Interviewer: The site on this target, a Listeria CDP-glycerol:poly(glycerophosphate) glycerophosphotransferase, has a lone tryptophan in a helix. We start with a 64-residue minibinder.

Target: MTRTKGEQARFKRVYASFTHVVAGSDVMGDIFKRSFLLSESELLKIGVPSTDYFFQKEEVTKMHERYRAKYGKQTILYAPTYRDNELQAATLLLDVELMRERLKDKYVLLLKLHPAITHQLDIPEDDFVRVVNSTESMKEVLAGSDILVTDYSSTPIDFSLLNRPVYFYTPDLEQYDSERGLVTGYTDLIPGAPYQTTDALSKAILEETASPSQMASFQAKWNKYSTGQSSQNLVSFIQKNL

Starting binder: KRLTIAFFSSDDGHLNANVLEVYFDDDGDLVIRFSRYEDDPGPFDPDFPFFEVEFEETVVLKRR

Modelled complex:
């Protein structure tokens, strides 16, 4: 979606008002510098305050146990990015029946979709497929889940703080890039290779192929400054600089 | 002196902008204004639009 000249001018005025932008990593800092035309001095590399939740071990453990009790099996969370063309004709890119055939003995599949898509598809729930309702925040849903399947969203950055497997399912990568855009080198920024078919994805999950070292590298790179004290660091910065 | 600090959090696969303004007003009271802007793109998207103010709140802390 292309912004109008009026919208671009408004965004520039908003961005110009920022004295600082918080970054959780050098990678995000570099993205912000390009996207918002910031200098290095405007970056506040103290970590993202909302990620502090994932360091509250008792709360995270409670949510994880709550999901295990609720679903009875390990959970695979499918949380894809919203696509522009789904406003006209909602589709589910994941082959749920193939996922069921391979994974139902060990897993429950949780669908976290945009509400407009969920409503349009009217997905029937059963012992394998469940739709995650909107009463829980995304961070709580992530904390409850054993495995994340996503695509172009920011969720894997947060989820990596839980030290749990992430798989990338991008059957429409070329189309998404042409219509919405992706940063150069997207496939080099994620842990491992993205999967283009449900067949490959489901086999990878069943065989537990997610590399712990690639996941640890991804976590370290994208959460360099988000170490559990980001909110306190923000308060300290304000106290020192006001 | 005014600090205007933006930080971005993930919600439902979207990266939301949170803007915190902090300053002392003419009475010497500490003013904290928080605004949240709904945003569509993730970290792998080269564009980063603000859509709408989702939530806004102002807190004034009186001097003792």
């Amino acid at each position: 979606m292309t912004r109008t000249k009026g919208e671009q001018a408004r965004f520039k005025r908003v961005y110009a008002s920022f004295t600082h932008v918080v970054a959780g990593s050098d990678v995000m800092g570099d993205i912000f510098k390009r996207s918002f035309l910031l200098s290095e001095s405007e970056l506040l590399k103290i970590g993202v305050p909302s990620t502090d939740y994932f360091f509250q071990k008792e709360e995270v453990t409670k949510m994880h146990e709550r999901y295990r009790a609720k679903y009875g099996k390990q959970t695979i969370l499918y949380a894809p990015t919203y696509r522009d063309n789904e406003l006209q004709a909602a589709t589910l890119l994941l082959d749920v029946e193939l996922m069921r055939e391979r994974l139902k003995d060990k897993y429950v599949l949780l669908l976290k979709l945009h509400p407009a898509i969920t409503h349009q598809l009217d997905i029937p729930e059963d012992d394998f497929v469940r739709v995650v309702n909107s009463t829980e925040s995304m961070k709580e849903v992530l904390a409850g889940s054993d495995i994340l399947v996503t695509d172009y969203s920011s969720t894997p950055i947060d989820f990596s703080l839980l030290n749990r497997p992430v798989y990338f399912y991008t059957p429409d990568l070329e189309q998404y890039d042409s219509e919405r855009g992706l940063v150069t080198g997207y496939t080099d920024l994620i842990p491992g290779a993205p999967y283009q078919t449900t067949d490959a994805l489901s086999k990878a999950i069943l065989e537990e192929t997610a590399s712990p070292s690639q996941m640890a590298s991804f976590q370290a790179k994208w959460n360099k400054y988000s170490t559990g004290q980001s909110s306190q660091n923000l308060v300290s910065f304000i106290q020192k600089n006001l | 002196k005014r600090l205007t600090i933006a930080f971005f959090s993930s919600d439902d696969g979207h990266l939301n902008a949170n803007v915190l303004e902090v300053y002392f007003d003419d009475d010497g009271d500490l003013v904290i204004r928080f605004s949240r802007y709904e945003d569509d793109p993730g970290p792998f998207d080269p564009d980063f639009p603000f859509f709408e103010v989702e939530f806004e709140e102002t807190v004034v802390l009186k001097r003792r």

How do they meet?

Designer: The binder's first strand pairs with the target's His20 to Val22, and a binder loop sets Phe44 against that tryptophan, Trp222. All structures and binding effects here are model predictions, not laboratory measurements.

Interviewer: The starting binder is our reference, meaning the best design so far. What does Asp47Asn+Phe51Leu do to it?

Designer: Predicted affinity is about unchanged. Asn47 gives up a salt bridge to target Arg3, while Leu51's backbone gains a hydrogen bond to target Arg10. These loop changes may offset each other.

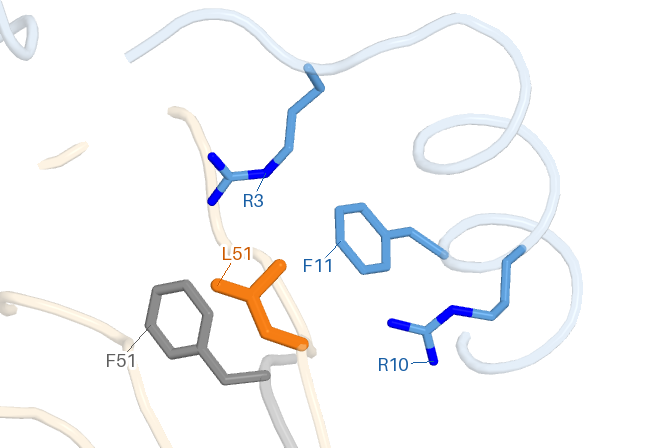
Phe51Leu near Arg3, Arg10 and Phe11, with the old side chain gray, the new orange and target residues blue. These views use one predicted model apiece and draw its polar contacts as dashes; the text follows the consensus of the predictions, so the two can differ.

Interviewer: And Val19Ser+Phe24Val, in the second strand?

Designer: It scores level with the reference. The smaller side chains only graze target Phe18 and Leu242, so the original packing there seems dispensable.

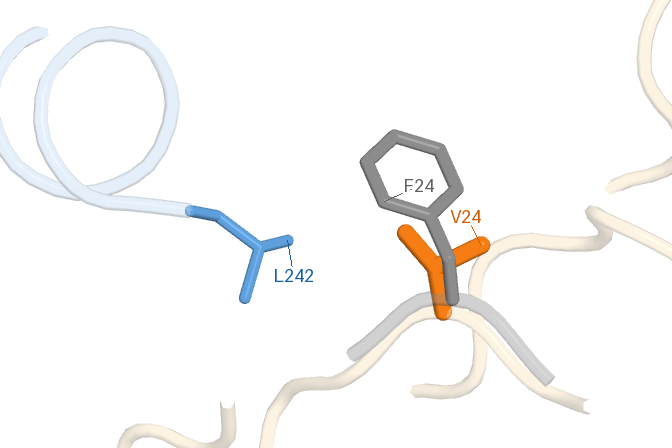
Phe24Val beside target Leu242.

Interviewer: What about Ile5Val+Ala6Asp+Phe8Met, in the first strand?

Designer: Predicted binding is far weaker. Val5 loses target Phe237 and Ile238, and Met8 loses target Val21. Asp6 hydrogen-bonds to target Tyr15 but brings charge against Phe18 and Val21, which is probably costly.

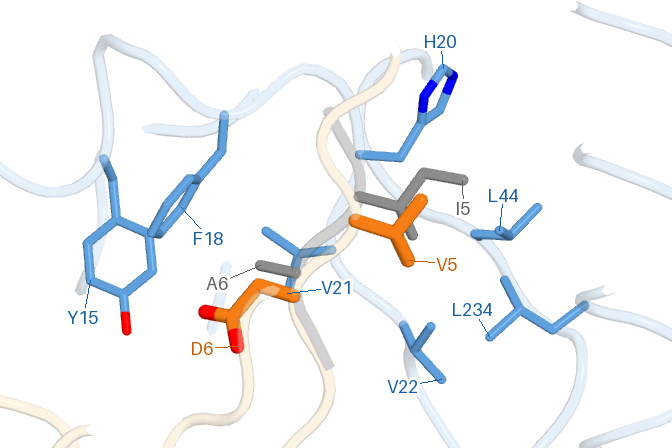
Ile5Val and Ala6Asp among target Tyr15, Phe18, Val21 and Leu234.

Interviewer: How does Asp11Asn+Val19Asp fare?

Designer: It scores below the reference. Loop position 11 still just brushes target Met138, and Asp19 still lies against target Phe18. Since serine was tolerated at 19, charge beside that ring may be the problem.

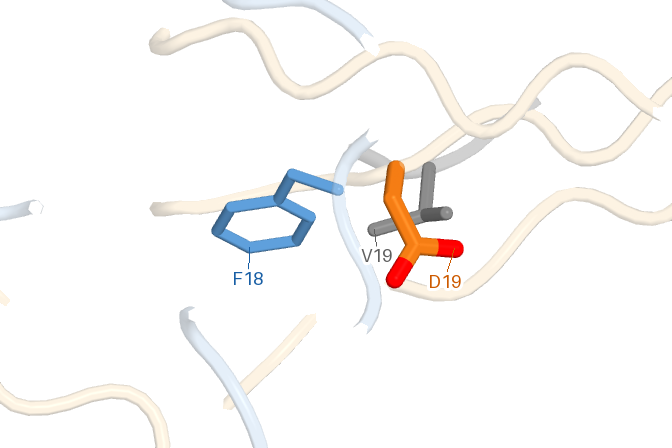
Val19Asp beside target Phe18.

Interviewer: Next is Leu3Glu+Ser10Leu+Gly13Lys.

Designer: Predicted affinity is far lower, and the binder cannot be placed reliably. Leu3 had nestled against target Phe237, Ile238 and Leu242, an unlikely home for glutamate. Leucine cannot make Ser10's hydrogen bond to target Ser154, and lysine adds bulk to that loop. Any could contribute.

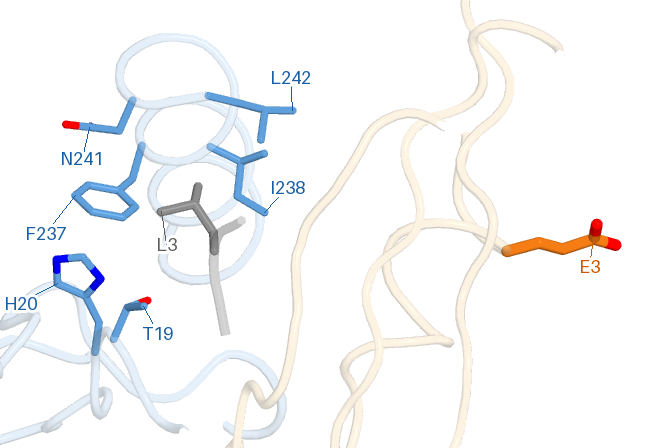
Leu3Glu overlaid on the earlier pose, near target Phe237, Ile238 and Leu242.

Interviewer: And Leu3Ala+Phe8Val+Phe48Met?

Designer: That is predicted to diminish binding, and the binder shifts. Ala3 retains only target Leu242, Val8 loses target Val21, and loop residue Met48 loses target Tyr15 and Phe36. Reduced hydrophobic packing is a plausible cause.

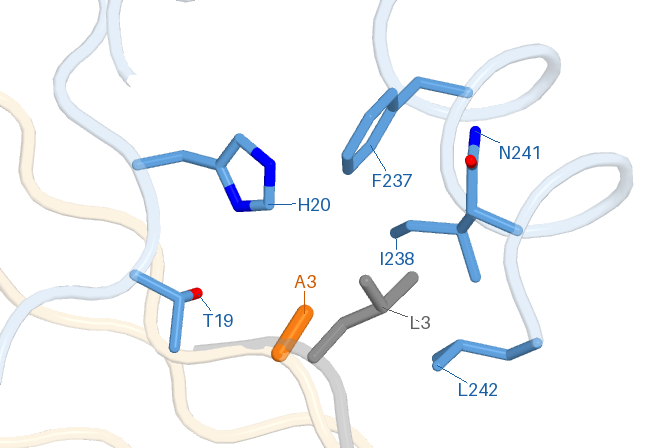
Leu3Ala near target Phe237, Ile238 and Leu242.

Interviewer: What happens with Thr4Ile+Asp45Phe+Phe50Ile?

Designer: Predicted binding holds steady. Ile4 preserves the backbone pairing with target Thr19 and His20. In the loop, Phe45 forfeits a salt bridge to target Arg180, and Ile50 keeps only Phe11 of its hydrophobic target partners. Neither loss appears critical.

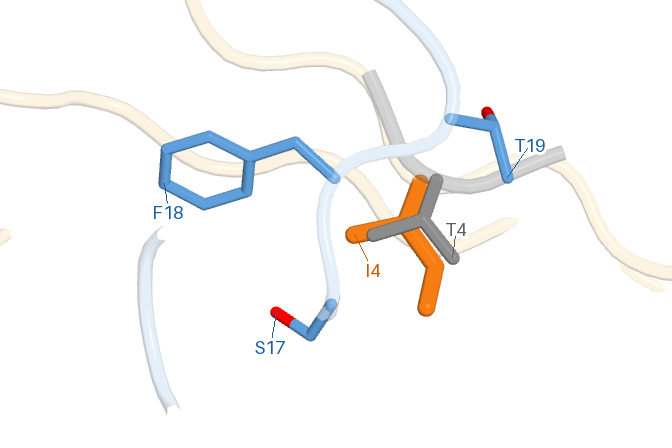
Thr4Ile beside target Ser17, Phe18 and Thr19.

Interviewer: How about Ala6Lys+Phe44Asp+Pro46Gly?

Designer: Predicted affinity is lower, with a shifted pose. Lys6 keeps the strand pairing but trades target Phe18 for Tyr15. Asp44 leaves the pocket around target Tyr152, Tyr186 and Trp222, which would poorly suit a charge. Gly46 loses its hold on target Ser35, Gly181 and Leu182.

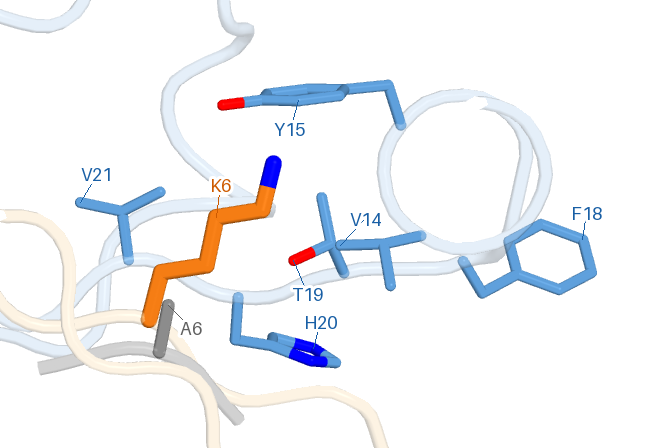
Ala6Lys near target Tyr15, Phe18 and Val21.

Interviewer: And Ala6Gln+Leu20Phe+Phe44Leu?

Designer: This trial scores below the reference. Gln6 keeps alanine's contacts, and second-strand position 20 remains peripheral. Leu44 still reaches target Tyr186 and Trp222 but loses packing against Tyr152, Val183 and Leu189. Poorer pocket filling or crowding at 6 could be responsible.

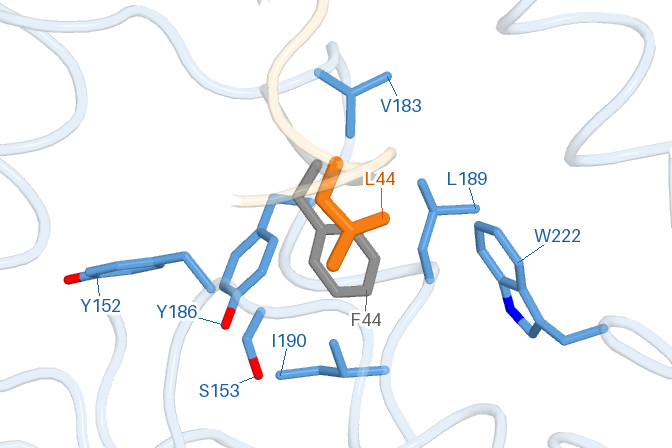
Phe44Leu among target Tyr152, Tyr186 and Trp222.

Interviewer: What does Asp40Asn+Pro43Ile+Phe44Tyr give in that loop?

Designer: Much the same predicted affinity. Asn40 loses a faint contact with target Arg180, Ile43 keeps only target Met28, and Tyr44 leaves the pocket to graze target Gly181. Binder His14 and Asp47 gain contacts, but the interface doesn't clearly explain this tolerance.

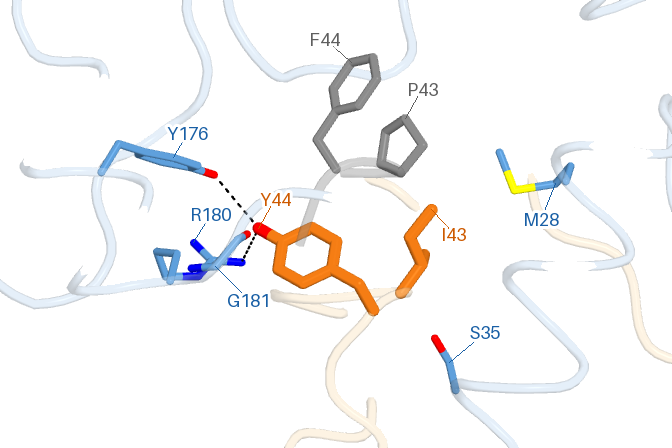
Phe44Tyr and Pro43Ile near target Met28 and Gly181, with the old binder overlaid on the new pose.

Interviewer: Now Leu3Met+Phe24Met?

Designer: It scores on a par with the reference. Met3, also hydrophobic, keeps all of leucine's partners and adds target His20. Met24 lets go of target Leu242, again suggesting that this contact is optional.

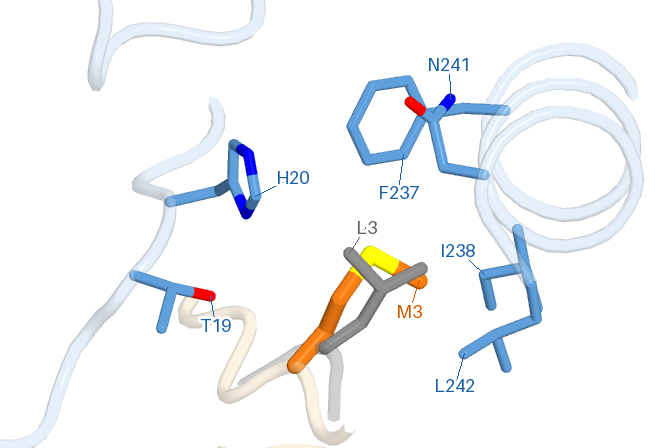
Leu3Met near target His20, Phe237, Ile238 and Leu242.

Interviewer: And Leu3His+Pro46Val?

Designer: Predicted binding is weaker. His3 exchanges hydrophobic packing for a hydrogen bond to target Asn241's backbone, probably a poor trade. Val46 keeps its backbone bond to target Ser35 but loses Gly181 and Leu182.

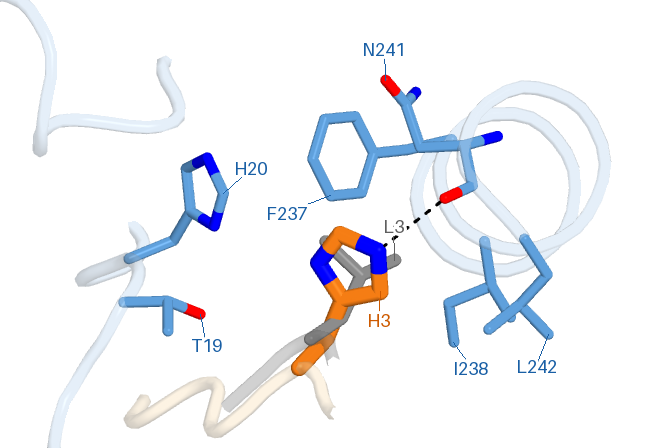
Leu3His near target Phe237, Ile238 and Asn241.

Interviewer: What about Pro43Met+Asp45Gly?

Designer: Predicted affinity hardly moves. Met43 keeps target Met28 and Ser154 while losing Ile157. Gly45 drops the salt bridge to target Arg180, which again looks expendable.

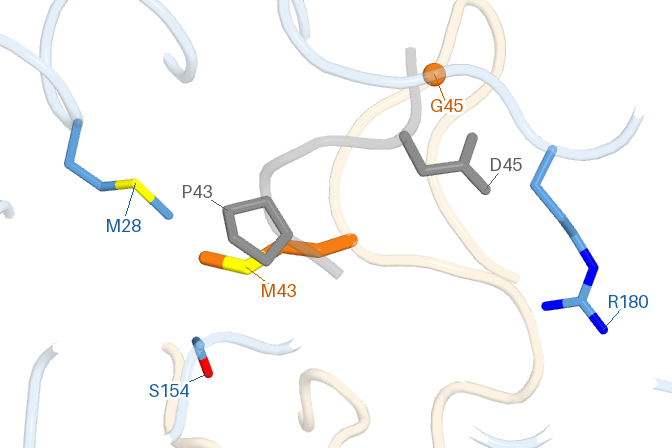
Pro43Met and Asp45Gly near target Met28, Ser154 and Arg180, with the old binder overlaid on the new pose.

Interviewer: How does His14Glu+Asp45Ser+Phe51Glu compare?

Designer: It is predicted to boost binding and becomes the reference. Phe51 only skimmed target Arg10, whereas Glu51 forms a salt bridge with it and packs against Phe11. Glu14 and Ser45 touch the target lightly, but binder Ser10 and Gly13 gain hydrogen bonds to target Asp158 and Ser154, respectively. Charge pairing may help, though no mutation is tested alone.

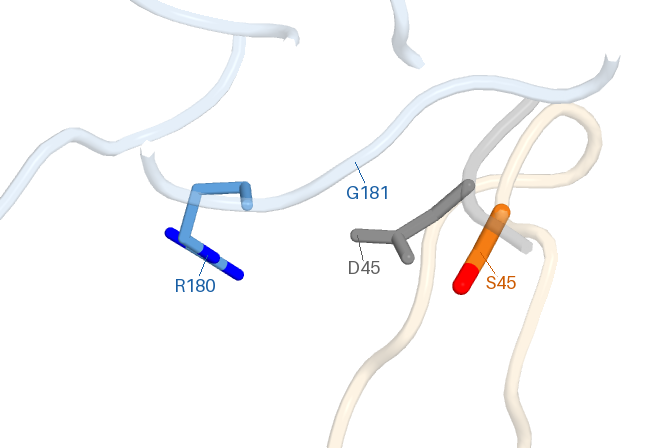
Asp45Ser near target Arg180 and Gly181.

Interviewer: On that reference, what does Phe7Trp+Pro46Lys do?

Designer: Predicted affinity is lower. In the first strand, Trp7 adds target Pro49 and Leu234 to its Val22 contact. Lys46 swaps a backbone bond with target Ser35 for one with Gly181, and binder Gly13 loses target Ser154. Removing proline may loosen the loop.

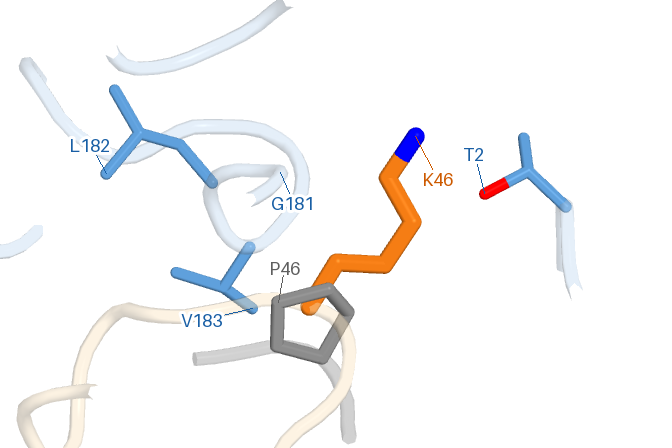
Pro46Lys near target Gly181, Leu182 and Val183.

Interviewer: And Phe8Gln+Phe50Tyr?

Designer: It scores above the reference and replaces it. Gln8 gives up packing on target Phe32 and Phe36, and Tyr50 leaves target Val14, Tyr15, Phe18 and Phe36 to lie against Arg10. Binder Ser10 now hydrogen-bonds to target Ser50 instead of Ser154. The loops may settle better, but the mutated residues' contacts don't explain the gain.

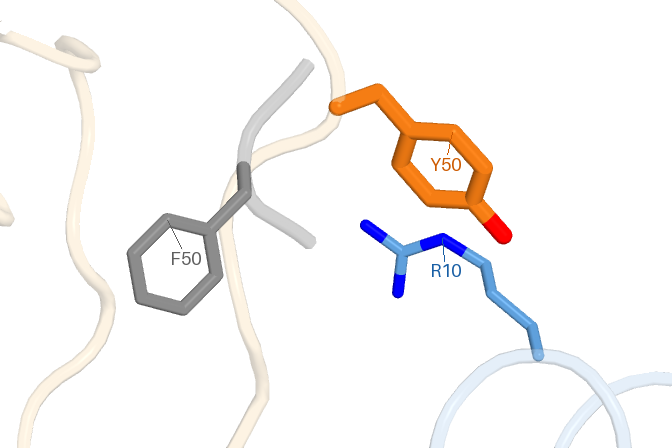
Phe50Tyr beside target Arg10, with the old binder overlaid on the new pose.

Interviewer: What about Thr4Ile+Asp11Glu+Gly13Asn?

Designer: Predicted binding is weaker. Ile4 preserves the strand pairing, but the longer Glu11 loses a salt bridge to target Lys139, and Asn13 bonds to target Ser134 instead of Lys112. Since Ile4 was tolerated earlier, the loop mutations are likelier causes.

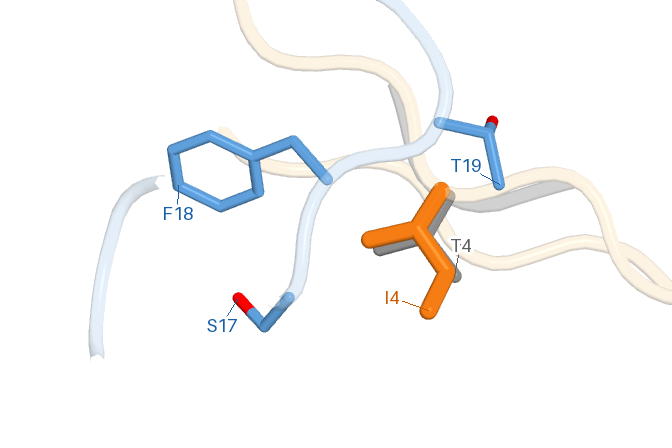
Thr4Ile next to target Ser17, Phe18 and Thr19.

Interviewer: And Leu3Ser+Thr4Ile+Phe48Met?

Designer: That scores far below the reference. Ile4 again stays paired, but small, polar Ser3 only skims target Phe237 and Ile238. Met48 loses packing on target Val14, Tyr15 and Phe18, plus a backbone bond to Arg10. Losing both hydrophobic anchors probably explains it.

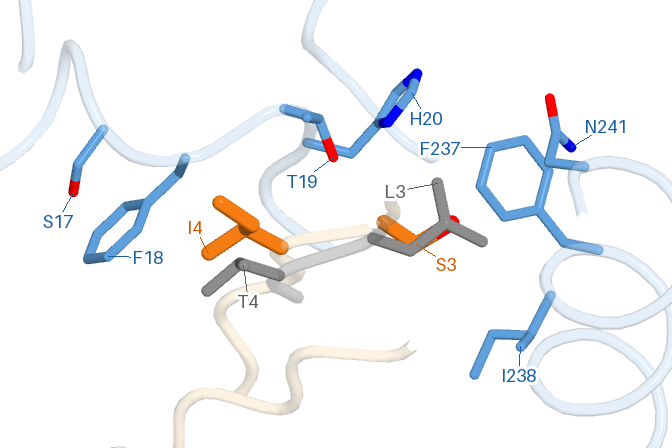
Thr4Ile and Leu3Ser near target Phe18, Thr19, Phe237 and Ile238.

Interviewer: Which design is best overall?

Designer: The one carrying Phe8Gln+His14Glu+Asp45Ser+Phe50Tyr+Phe51Glu. Its predicted affinity is far higher than the starting binder's, and its interface is modelled confidently.

Final binder: KRLTIAFQSSDDGELNANVLEVYFDDDGDLVIRFSRYEDDPGPFSPDFPYEEVEFEETVVLKRR

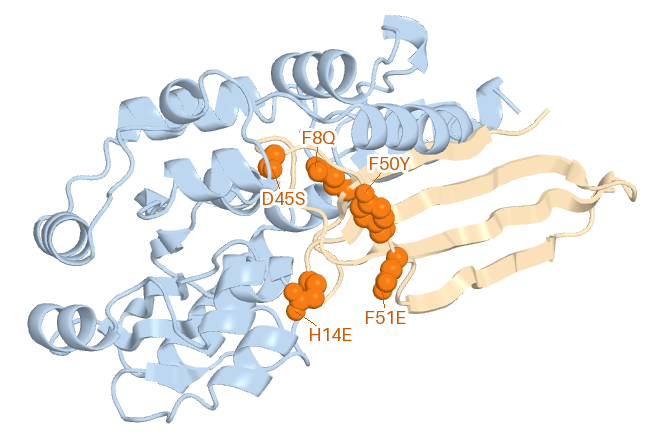
The final complex, with the target pale blue, the binder pale orange and side chains differing from the start as orange spheres.

Interviewer: So what does this target want?

Designer: The predictions favor a binder strand paired with target Thr19 to Val22, with leucine or methionine at binder position 3 and isoleucine at 5 covering target Phe237 and Ile238, and a small alanine at 6. In the loops, they favor keeping Phe48 against target Tyr15 and Phe18, along with Pro46 and Gly13. Phe44 fills the target's Trp222 pocket, though tyrosine was tolerated outside it. Binder Asp11, Glu14 and Asp47 supply negative charge for target Lys139, Lys112 and Arg10, respectively.

Because mutations always came in groups, the warnings are inferences. The predictions disfavor small or polar residues at binder position 3, larger ones at 6 or 13, aspartate at 19 or 44, and replacing Pro46 or Phe48.